An isoleucine on one of the target's helices lies in the middle of this site, offering a hydrophobic surface to the binder's sheet. The target is a DUF2750 domain-containing protein from Bacillota, possibly just one domain of it, and the binder is an 89-residue minibinder. All structures and effects here come from computation, with no experiment behind them.

Target: MNQQEFDSVLKQPSAIRYEYFIKKVADYEEVWGLFDAGWATADDGQGNLCIPFFPREEFAKHCAVAEWSRYKPKSIDLYSFIETWLAGMKKDNLKASIFPTNTNTAIVEIDILVTDLHTELEKYE

Starting binder: MKTIEYVAFLENKEKDTLKVVVLLKDDNGKLTSEEYKVSEFLEKYKDRFEELAKKAHVFEEDNNGNVIRPKKLSEDELKELIDKFLKKQ

Structure prediction before any mutation:
């Protein structure tokens, strides 16, 4: 990914970064998280636990700072993400934090995220 | 040239507002967003409304710019939402 795209997408509102995430993970069929003996988590500001996910390695690495500095980017196959990860997160009442930056994020209910990913994947069939 | 990559409608229920964000991408991959009131969006993109409405998501945005509850609206549902906020502007 070129530097102009990288820098400019980080400046976009969280709604736009969410749509960017959906398109990119469906295209590349992989999702990125932050891992160090366990996956990074964050609080949604209301006491609910969420897991951050990123559309590309570079964006995950960009967030590996401060309390997440020990974490490293790790990819998840998109189909494992949908069938195993998101299913487990729903069972555990976890939400997804999609493409967070230092200013804001998209906090998404699992069923909505699954629906959006499936809808986007249909464009490739 | 610039292409429209995404369109998002951002509703803030606390402020009772609706704004429209259009994401553009140039030939070098640079992304820019344009933010509009509903009336401004309709004036600029009236010839492409049906095309763009089919791909638009509506987000609930808080005052910090966090979004929740993205959903896809039908064209008729989106028109109703837009009409609601045109009456307020």
């Amino acid at each position: 990914m070129n530097q102009q795209e990288f820098d400019s997408v980080l400046k976009q509102p969280s709604a736009i970064r969410y749509e960017y995430f959906i398109k990119k993970v469906a295209d590349y069929e992989e999702v990125w998280g932050l891992f160090d003996a366990g996956w990074a988590t964050a609080d949604d500001g209301q006491g609910n636990l969420c897991i951050p996910f990123f559309p590309r390695e570079e964006f995950a690495k960009h967030c590996a700072v401060a309390e997440w500095s020990r974490y490293k980017p790790k990819s998840i196959d998109l189909y494992s993400f949908i069938e195993t990860w998101l299913a487990g997160m729903k069972k555990d009442n976890l939400k997804a934090s999609i493409f967070p930056t230092n200013t804001n994020t998209a906090i998404v209910e699992i069923d909505i995220l699954v629906t959006d990913l499936h809808t986007e994947l249909e464009k490739y069939e | 040239m610039k292409t429209i990559e995404y369109v998002a409608f951002l509703e803030n229920k606390e402020k009772d507002t609706l704004k429209v964000v259009v994401l553009l991408k140039d030939d070098n991959g640079k992304l820019t967003s344009e933010e509009y009131k509903v009336s401004e969006f309709l004036e600029k993109y009236k010839d492409r409304f049906e095309e763009l409405a089919k791909k638009a998501h509506v987000f609930e945005e808080d005052n910090n710019g966090n979004v929740i509850r993205p959903k896809k609206l039908s064209e008729d549902e989106l028109k109703e939402l837009i009409d609601k906020f045109l009456k307020k502007q």

That isoleucine is target I16. The binder's first four strands cover it and its helical neighbours, while the fifth pairs with the target backbone at T105 and I107. Each design makes its swaps in the template, the best binder so far.

## E75→L

Binder E75, in the third helix, has no lasting contact with the target. Under E75→L, predicted binding is better, and this becomes the template. The leucine makes no lasting contact either, but binder K72 gains a salt bridge to target D116, and binder V67 a backbone hydrogen bond to target S14. The benefit is presumably indirect.

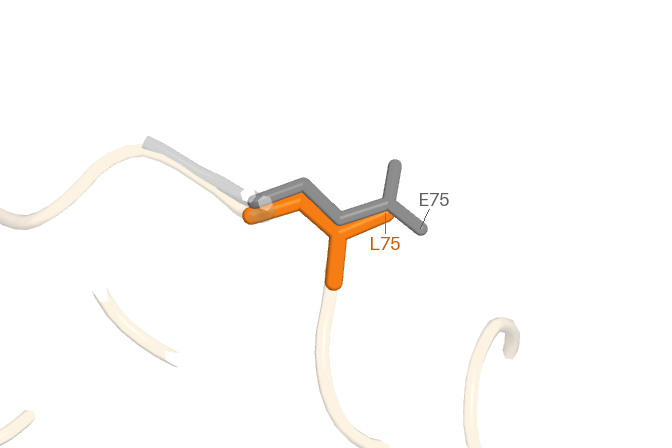
E75→L, with no target residue near enough to draw; close-ups show the old side chain in gray, the new in orange and target residues in blue. Each close-up shows one of several predicted models, with close polar atoms joined by dashes; the text follows the consensus of the predictions, so the two can differ.

## S33→Q

Binder S33, on the third strand, hydrogen-bonds to target Q12. With S33→Q, modelled affinity is compromised, so serine stays. Glutamine rests against target P13 and loses the bond, probably because its longer side chain overshoots the partner.

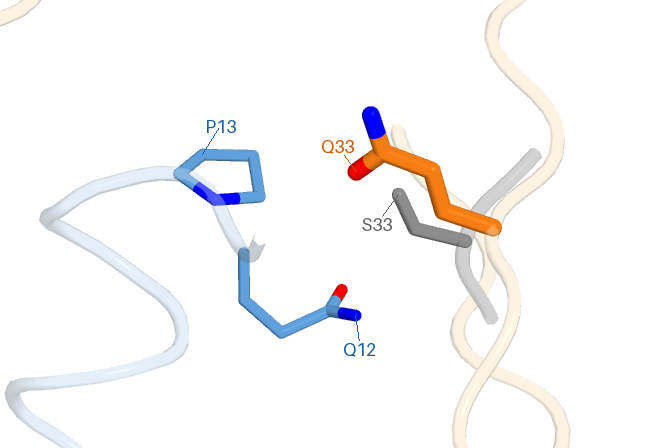
S33→Q with target Q12 and P13.

## L10→A

Binder L10, on the first strand, only grazes target A15. After L10→A, the binder is expected to lose affinity, and the swap is dropped. Alanine falls out of contact, and the bonds to target S14 and D116 gained with E75→L disappear, though others form. The cost may lie in how the sheet settles.

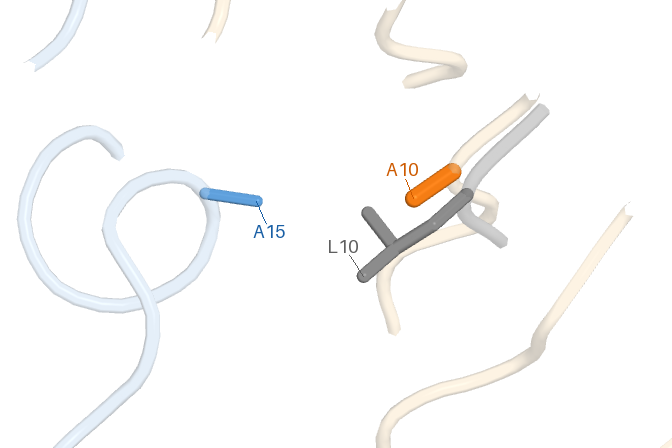
L10→A with target A15.

## Y6→R

Binder Y6, also on the first strand, lies against target K23. By the model's reckoning, the Y6→R variant is a much weaker binder, and the template stands. Arginine puts a positive charge beside that lysine, so repulsion likely compounds the loss of the ring.

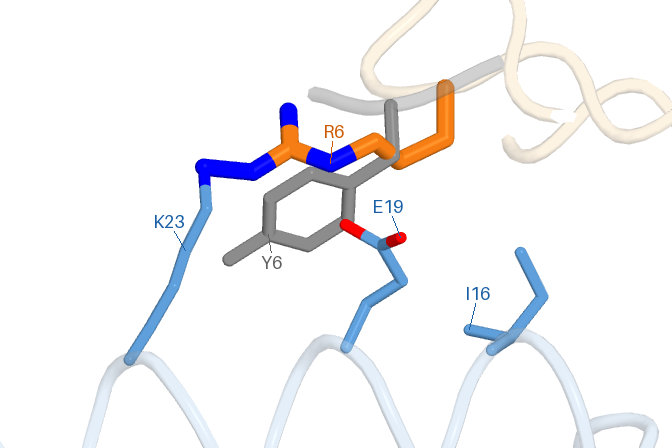
Y6→R with target I16, E19 and K23.

## L31→Y

Binder L31, on the third strand, touches target V9 and makes backbone hydrogen bonds with target S8 and Q12. The predicted affinity of the L31→Y variant comes out ahead, making it the template. Tyrosine keeps those bonds and spreads across target E5, S8, V9 and Y20. The broad ring seems to cover this helical surface more fully.

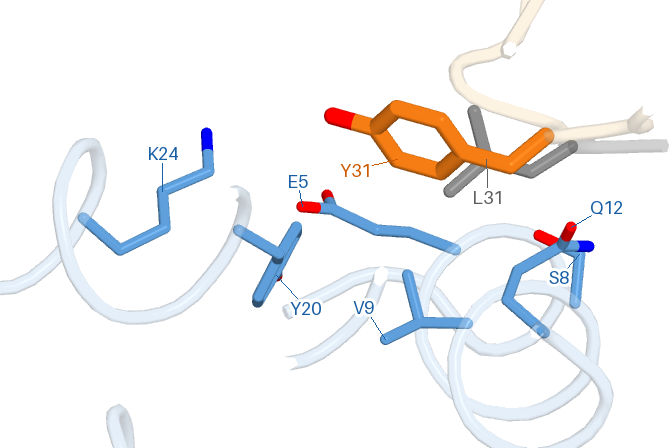
L31→Y with target E5, S8, V9, Q12 and Y20.

## L23→F

Binder L23, on the second strand, sits against target Q12 and I16. In the model, L23→F likely disfavors complex formation, and it is not kept. Phenylalanine reaches the same partners, which suggests extra bulk with nowhere useful to go.

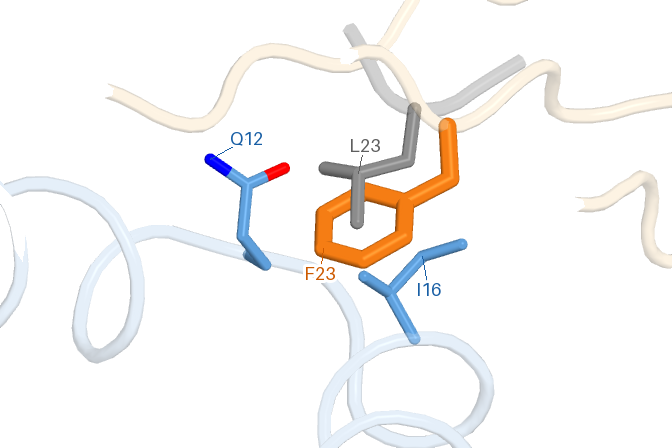
L23→F with target Q12 and I16.

## Y31→L and F59→V

Binder Y31 spans the patch around target V9 and Y20, while binder F59, on the fourth strand, covers target A15, Y18 and E19. Under these swaps, predicted binding is far worse, and both rings stay. Leucine gives up target E5 and Y20, and valine just brushes target A15. Y31→L undoes a known gain, but the size of the fall suggests that the ring at 59 matters too.

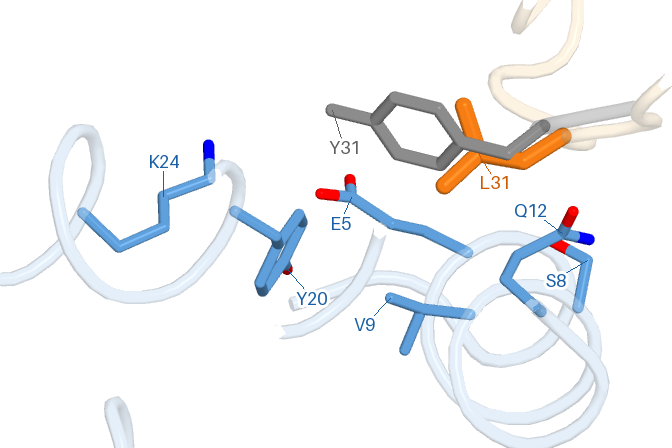
Y31→L with target E5, S8, V9, Q12 and Y20.

## T32→N and H57→V

Binder T32 skims target Q12, and binder H57, on the fourth strand, hydrogen-bonds to target E19. With T32→N and H57→V, computed affinity is compromised, and neither is kept. Asparagine remains marginal, while valine touches the glutamate but cannot bond to it. That lost bond is a plausible cause, though the swaps are not separated.

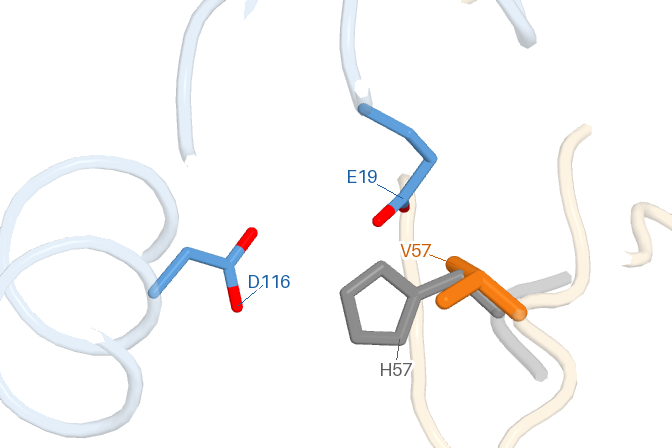
H57→V with target E19 and D116.

## V21→Y

Binder V21, on the second strand, meets target I16. After V21→Y, the binder is expected to show a loss in affinity, so valine stays. Tyrosine keeps that contact and adds target P13. The contacts do not explain the loss, though a rigid ring may fit awkwardly here.

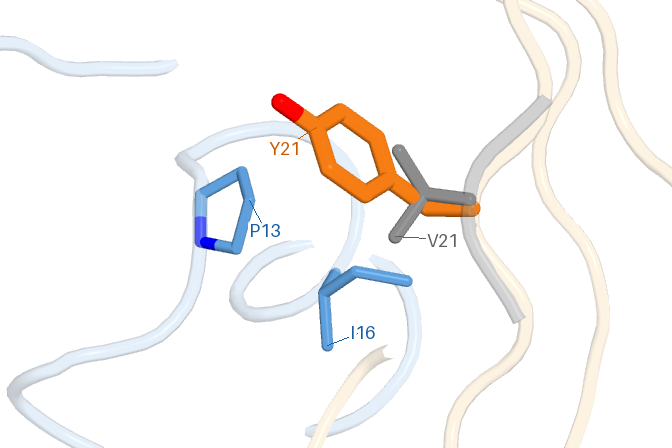
V21→Y with target P13 and I16.

## A8→L, K30→Q and V67→N

Binder A8 lightly touches target A15 and I16, and binder K30 does the same to target Q4 and S8. Binder V67, on the fifth strand, nestles among target S14, A15 and A106 and pairs with the backbone of target T105 and I107. By the model's reckoning, this variant is far weaker, and it is discarded. No reliable bound arrangement emerges. Burying a polar asparagine at the strand pairing could be responsible, as could crowding by leucine at 8.

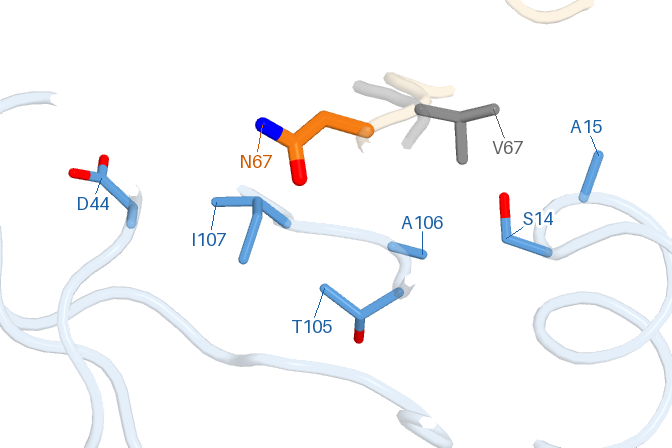
V67→N with target S14, A15, T105, A106 and I107.

## Y6→F and H57→K

Binder Y6 lies along target E19, Y20 and K23, and binder H57 hydrogen-bonds to target E19. With Y6→F and H57→K, predicted affinity comes out ahead, and both enter the template. Phenylalanine contacts target I16 and E19, while lysine forms a salt bridge with that glutamate. Hydrophobic packing and charge pairing could each contribute.

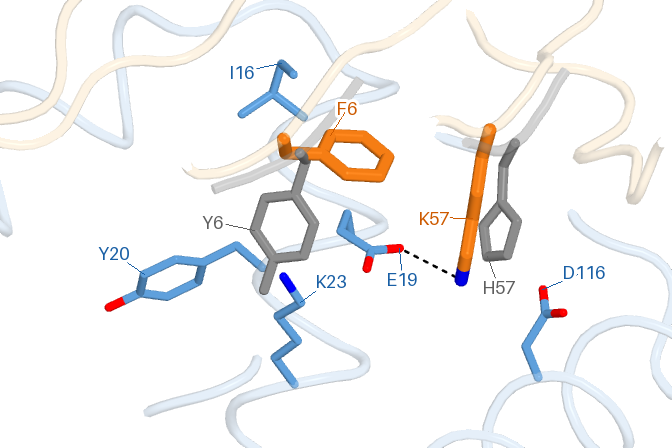
Y6→F and H57→K with target I16, E19, Y20, K23 and D116.

## T32→S

Binder T32 is at the fringe of target Q12. In the model, T32→S likely leaves complex formation unaffected, and the template is unchanged. Serine makes the same faint contact, so the methyl group appears dispensable.

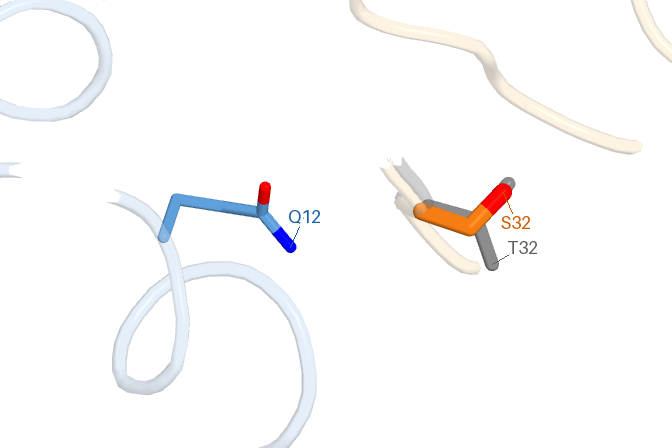
T32→S with target Q12.

## L23→A, L42→V and R69→K

Binder L23 contacts target Q12 and I16, binder L42 in the first helix has no regular target partner, and binder R69, in a loop, brushes target I112. Under these swaps, predicted binding is better, and all are carried forward. Alanine retains target I16, valine stays off the interface, and lysine grazes target I107 and I112. Elsewhere, binder E5 gains a salt bridge to target K23, and binder F6 reaches target Y20. Less bulk at 23 may let the sheet settle closer, consistent with L23→F, but no single swap can take the credit.

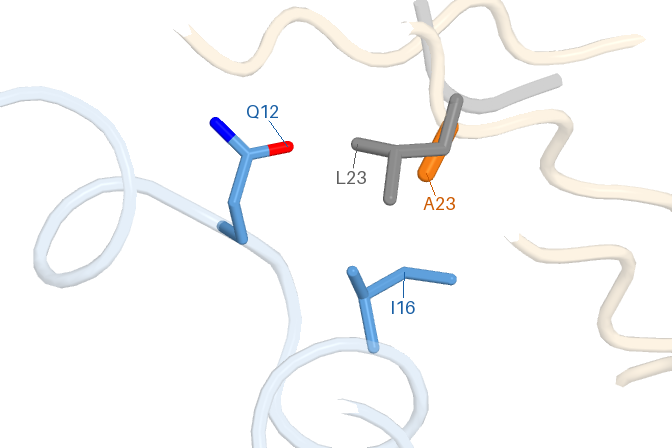
L23→A with target Q12 and I16.

## N28→V

Binder N28, in a loop, makes a backbone hydrogen bond with target N2. With N28→V, modelled affinity is unaltered, and asparagine stays. Valine keeps the bond and adds a touch on target Q4, so the side chain seems to matter little.

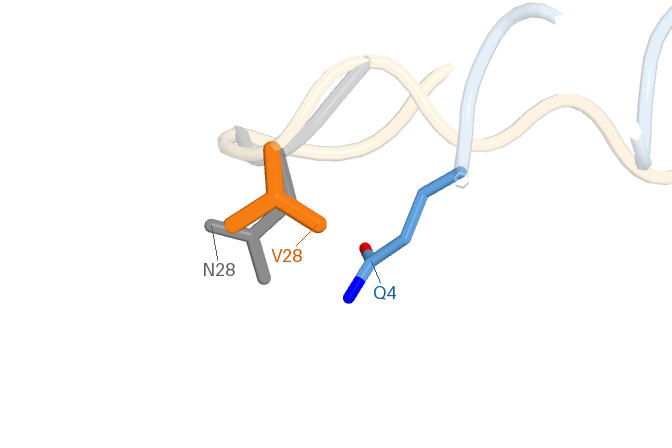
N28→V with target Q4.

## L10→N, F59→W and N64→L

Binder L10 grazes target A15, binder F59 covers target A15, Y18 and E19, and binder N64 makes a backbone hydrogen bond with target N104. After these swaps, the binder is expected to show parity with the template, which stands. Positions 10 and 64 keep their contacts, while tryptophan trades target E19 for A106 and V108. A larger ring appears tolerated, although opposing effects could be cancelling.

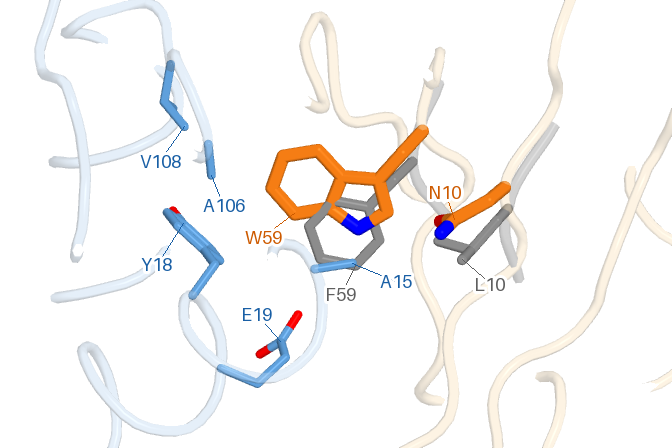
F59→W and L10→N with target A15, Y18, E19, A106 and V108.

## E5→Q

Binder E5, on the first strand, forms a salt bridge with target K23. By the model's reckoning, the E5→Q variant binds about as well, and the template is retained. The bridge disappears with nothing in its place, so it probably contributes little, as is common for ion pairs exposed to water.

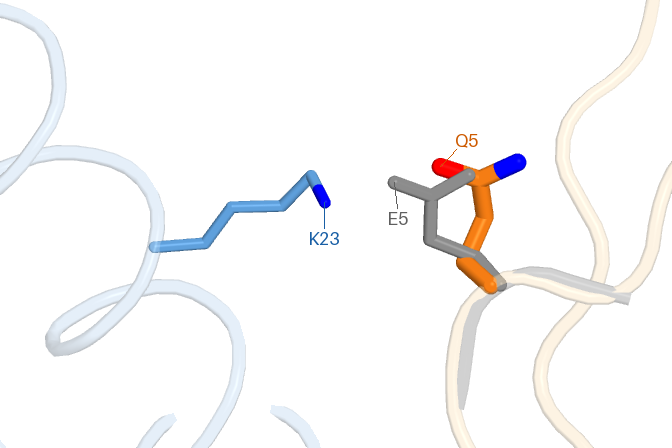
E5→Q with target K23.

## N66→V

Binder N66, on the fifth strand, leans on target N104 and hydrogen-bonds to the backbone of target T105. The computed affinity of the N66→V variant comes out even, and the swap is set aside. Valine lies against both residues, and that packing may offset the lost bond.

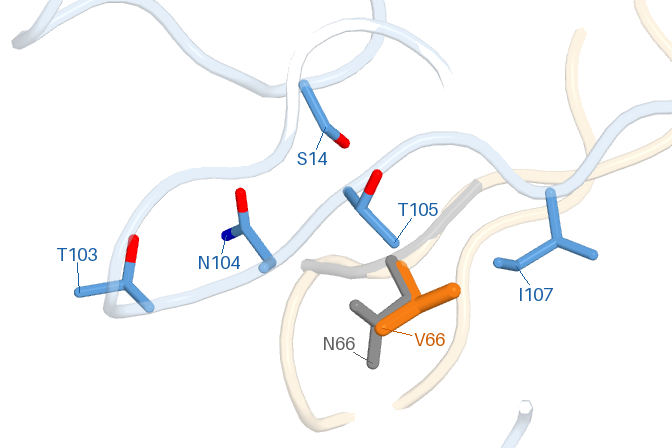
N66→V with target N104, T105 and I107.

## V21→E

Binder V21 rests on target I16. In the model, V21→E likely leaves complex formation unaffected, and valine remains. Glutamate touches target P13 and I16, just as tyrosine does. Its slimmer, flexible side chain may fit where the ring struggles, with the charge turned toward water.

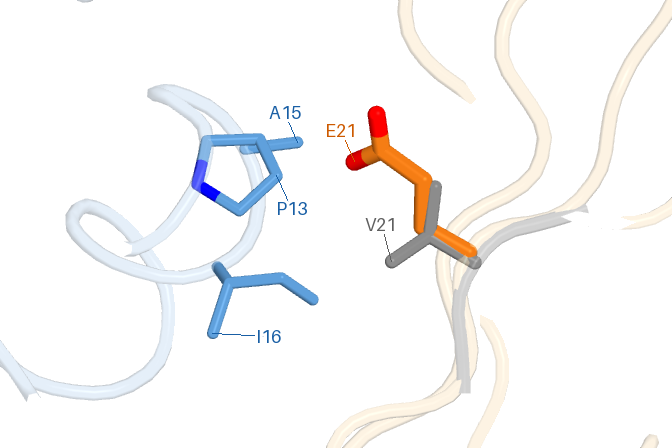
V21→E with target P13, A15 and I16.

## I68→P and K69→R

Binder I68, on the fifth strand, lies against target I107, and binder K69 skims target I107 and I112. Under I68→P and K69→R, predicted binding is far worse, and neither is kept. Proline occupies the spot by target S14, A15 and A106, binder V67 shifts onto target I107, and arginine only brushes that isoleucine. Binder K57 also loses its bridge to target E19. The strand seems to have slipped out of register. Proline, which lacks a backbone NH, is the likelier cause, since earlier templates accommodate arginine at 69.

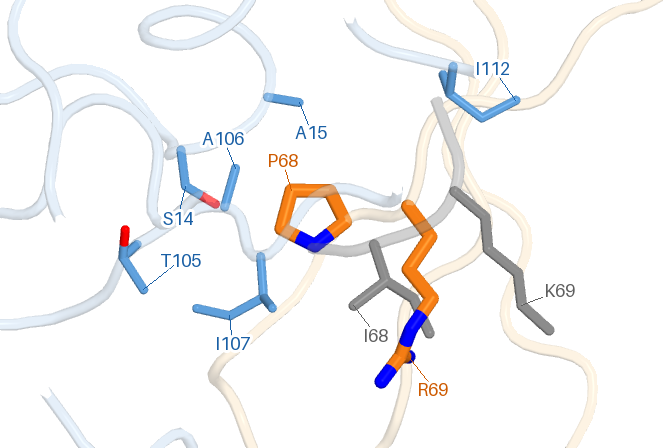
I68→P and K69→R with target S14, A15, A106, I107 and I112.

## What the target wants

The best design carries Y6→F, L23→A, L31→Y, L42→V, H57→K, R69→K and E75→L. It is predicted to bind far better than the start, with a confidently modelled interface.

Best binder: MKTIEFVAFLENKEKDTLKVVVALKDDNGKYTSEEYKVSEFVEKYKDRFEELAKKAKVFEEDNNGNVIKPKKLSLDELKELIDKFLKKQ

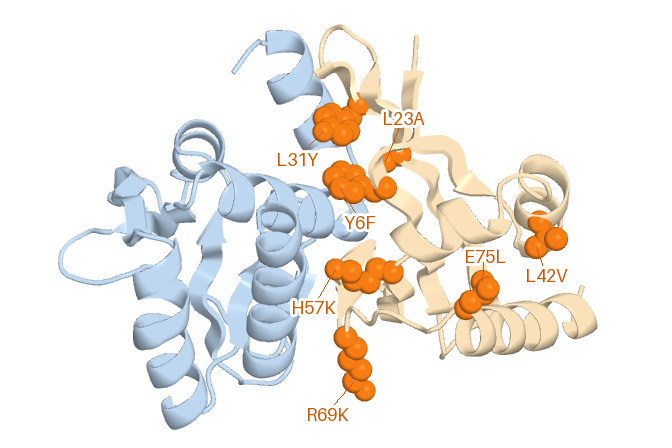
The whole final complex, with the target in pale blue, the binder in pale orange and side chains that differ from the start as orange spheres.

The predictions favor aromatic rings along the target's helices: binder F6 over target I16, E19, Y20 and K23, binder Y31 over target S8, V9 and Y20, and binder F59 over target A15 and Y18. Between them, around target I16, they favor compact or flexible side chains at binder 21 and a small one at 23. Binder S33 suits target Q12, and lysine at binder 57 suits the acidic target E19 and D116, though its benefit appears only alongside Y6→F.

They also favor an intact fifth strand paired with target T105 and I107, with hydrophobic binder V67 and I68 in register and binder P70 against target Y18, V108 and I112. Binder positions 5, 28, 32 and 66 tolerate the swaps tried, and leucine at 75 seems to help from outside the interface.

The modelled losses argue against arginine at binder 6 beside target K23, rings at binder 21 or 23, alanine at 10 and glutamine at 33. Less certainly, because the swaps come in groups, they also argue against shrinking 59, putting valine at 57, making 67 polar or placing proline in the pairing strand.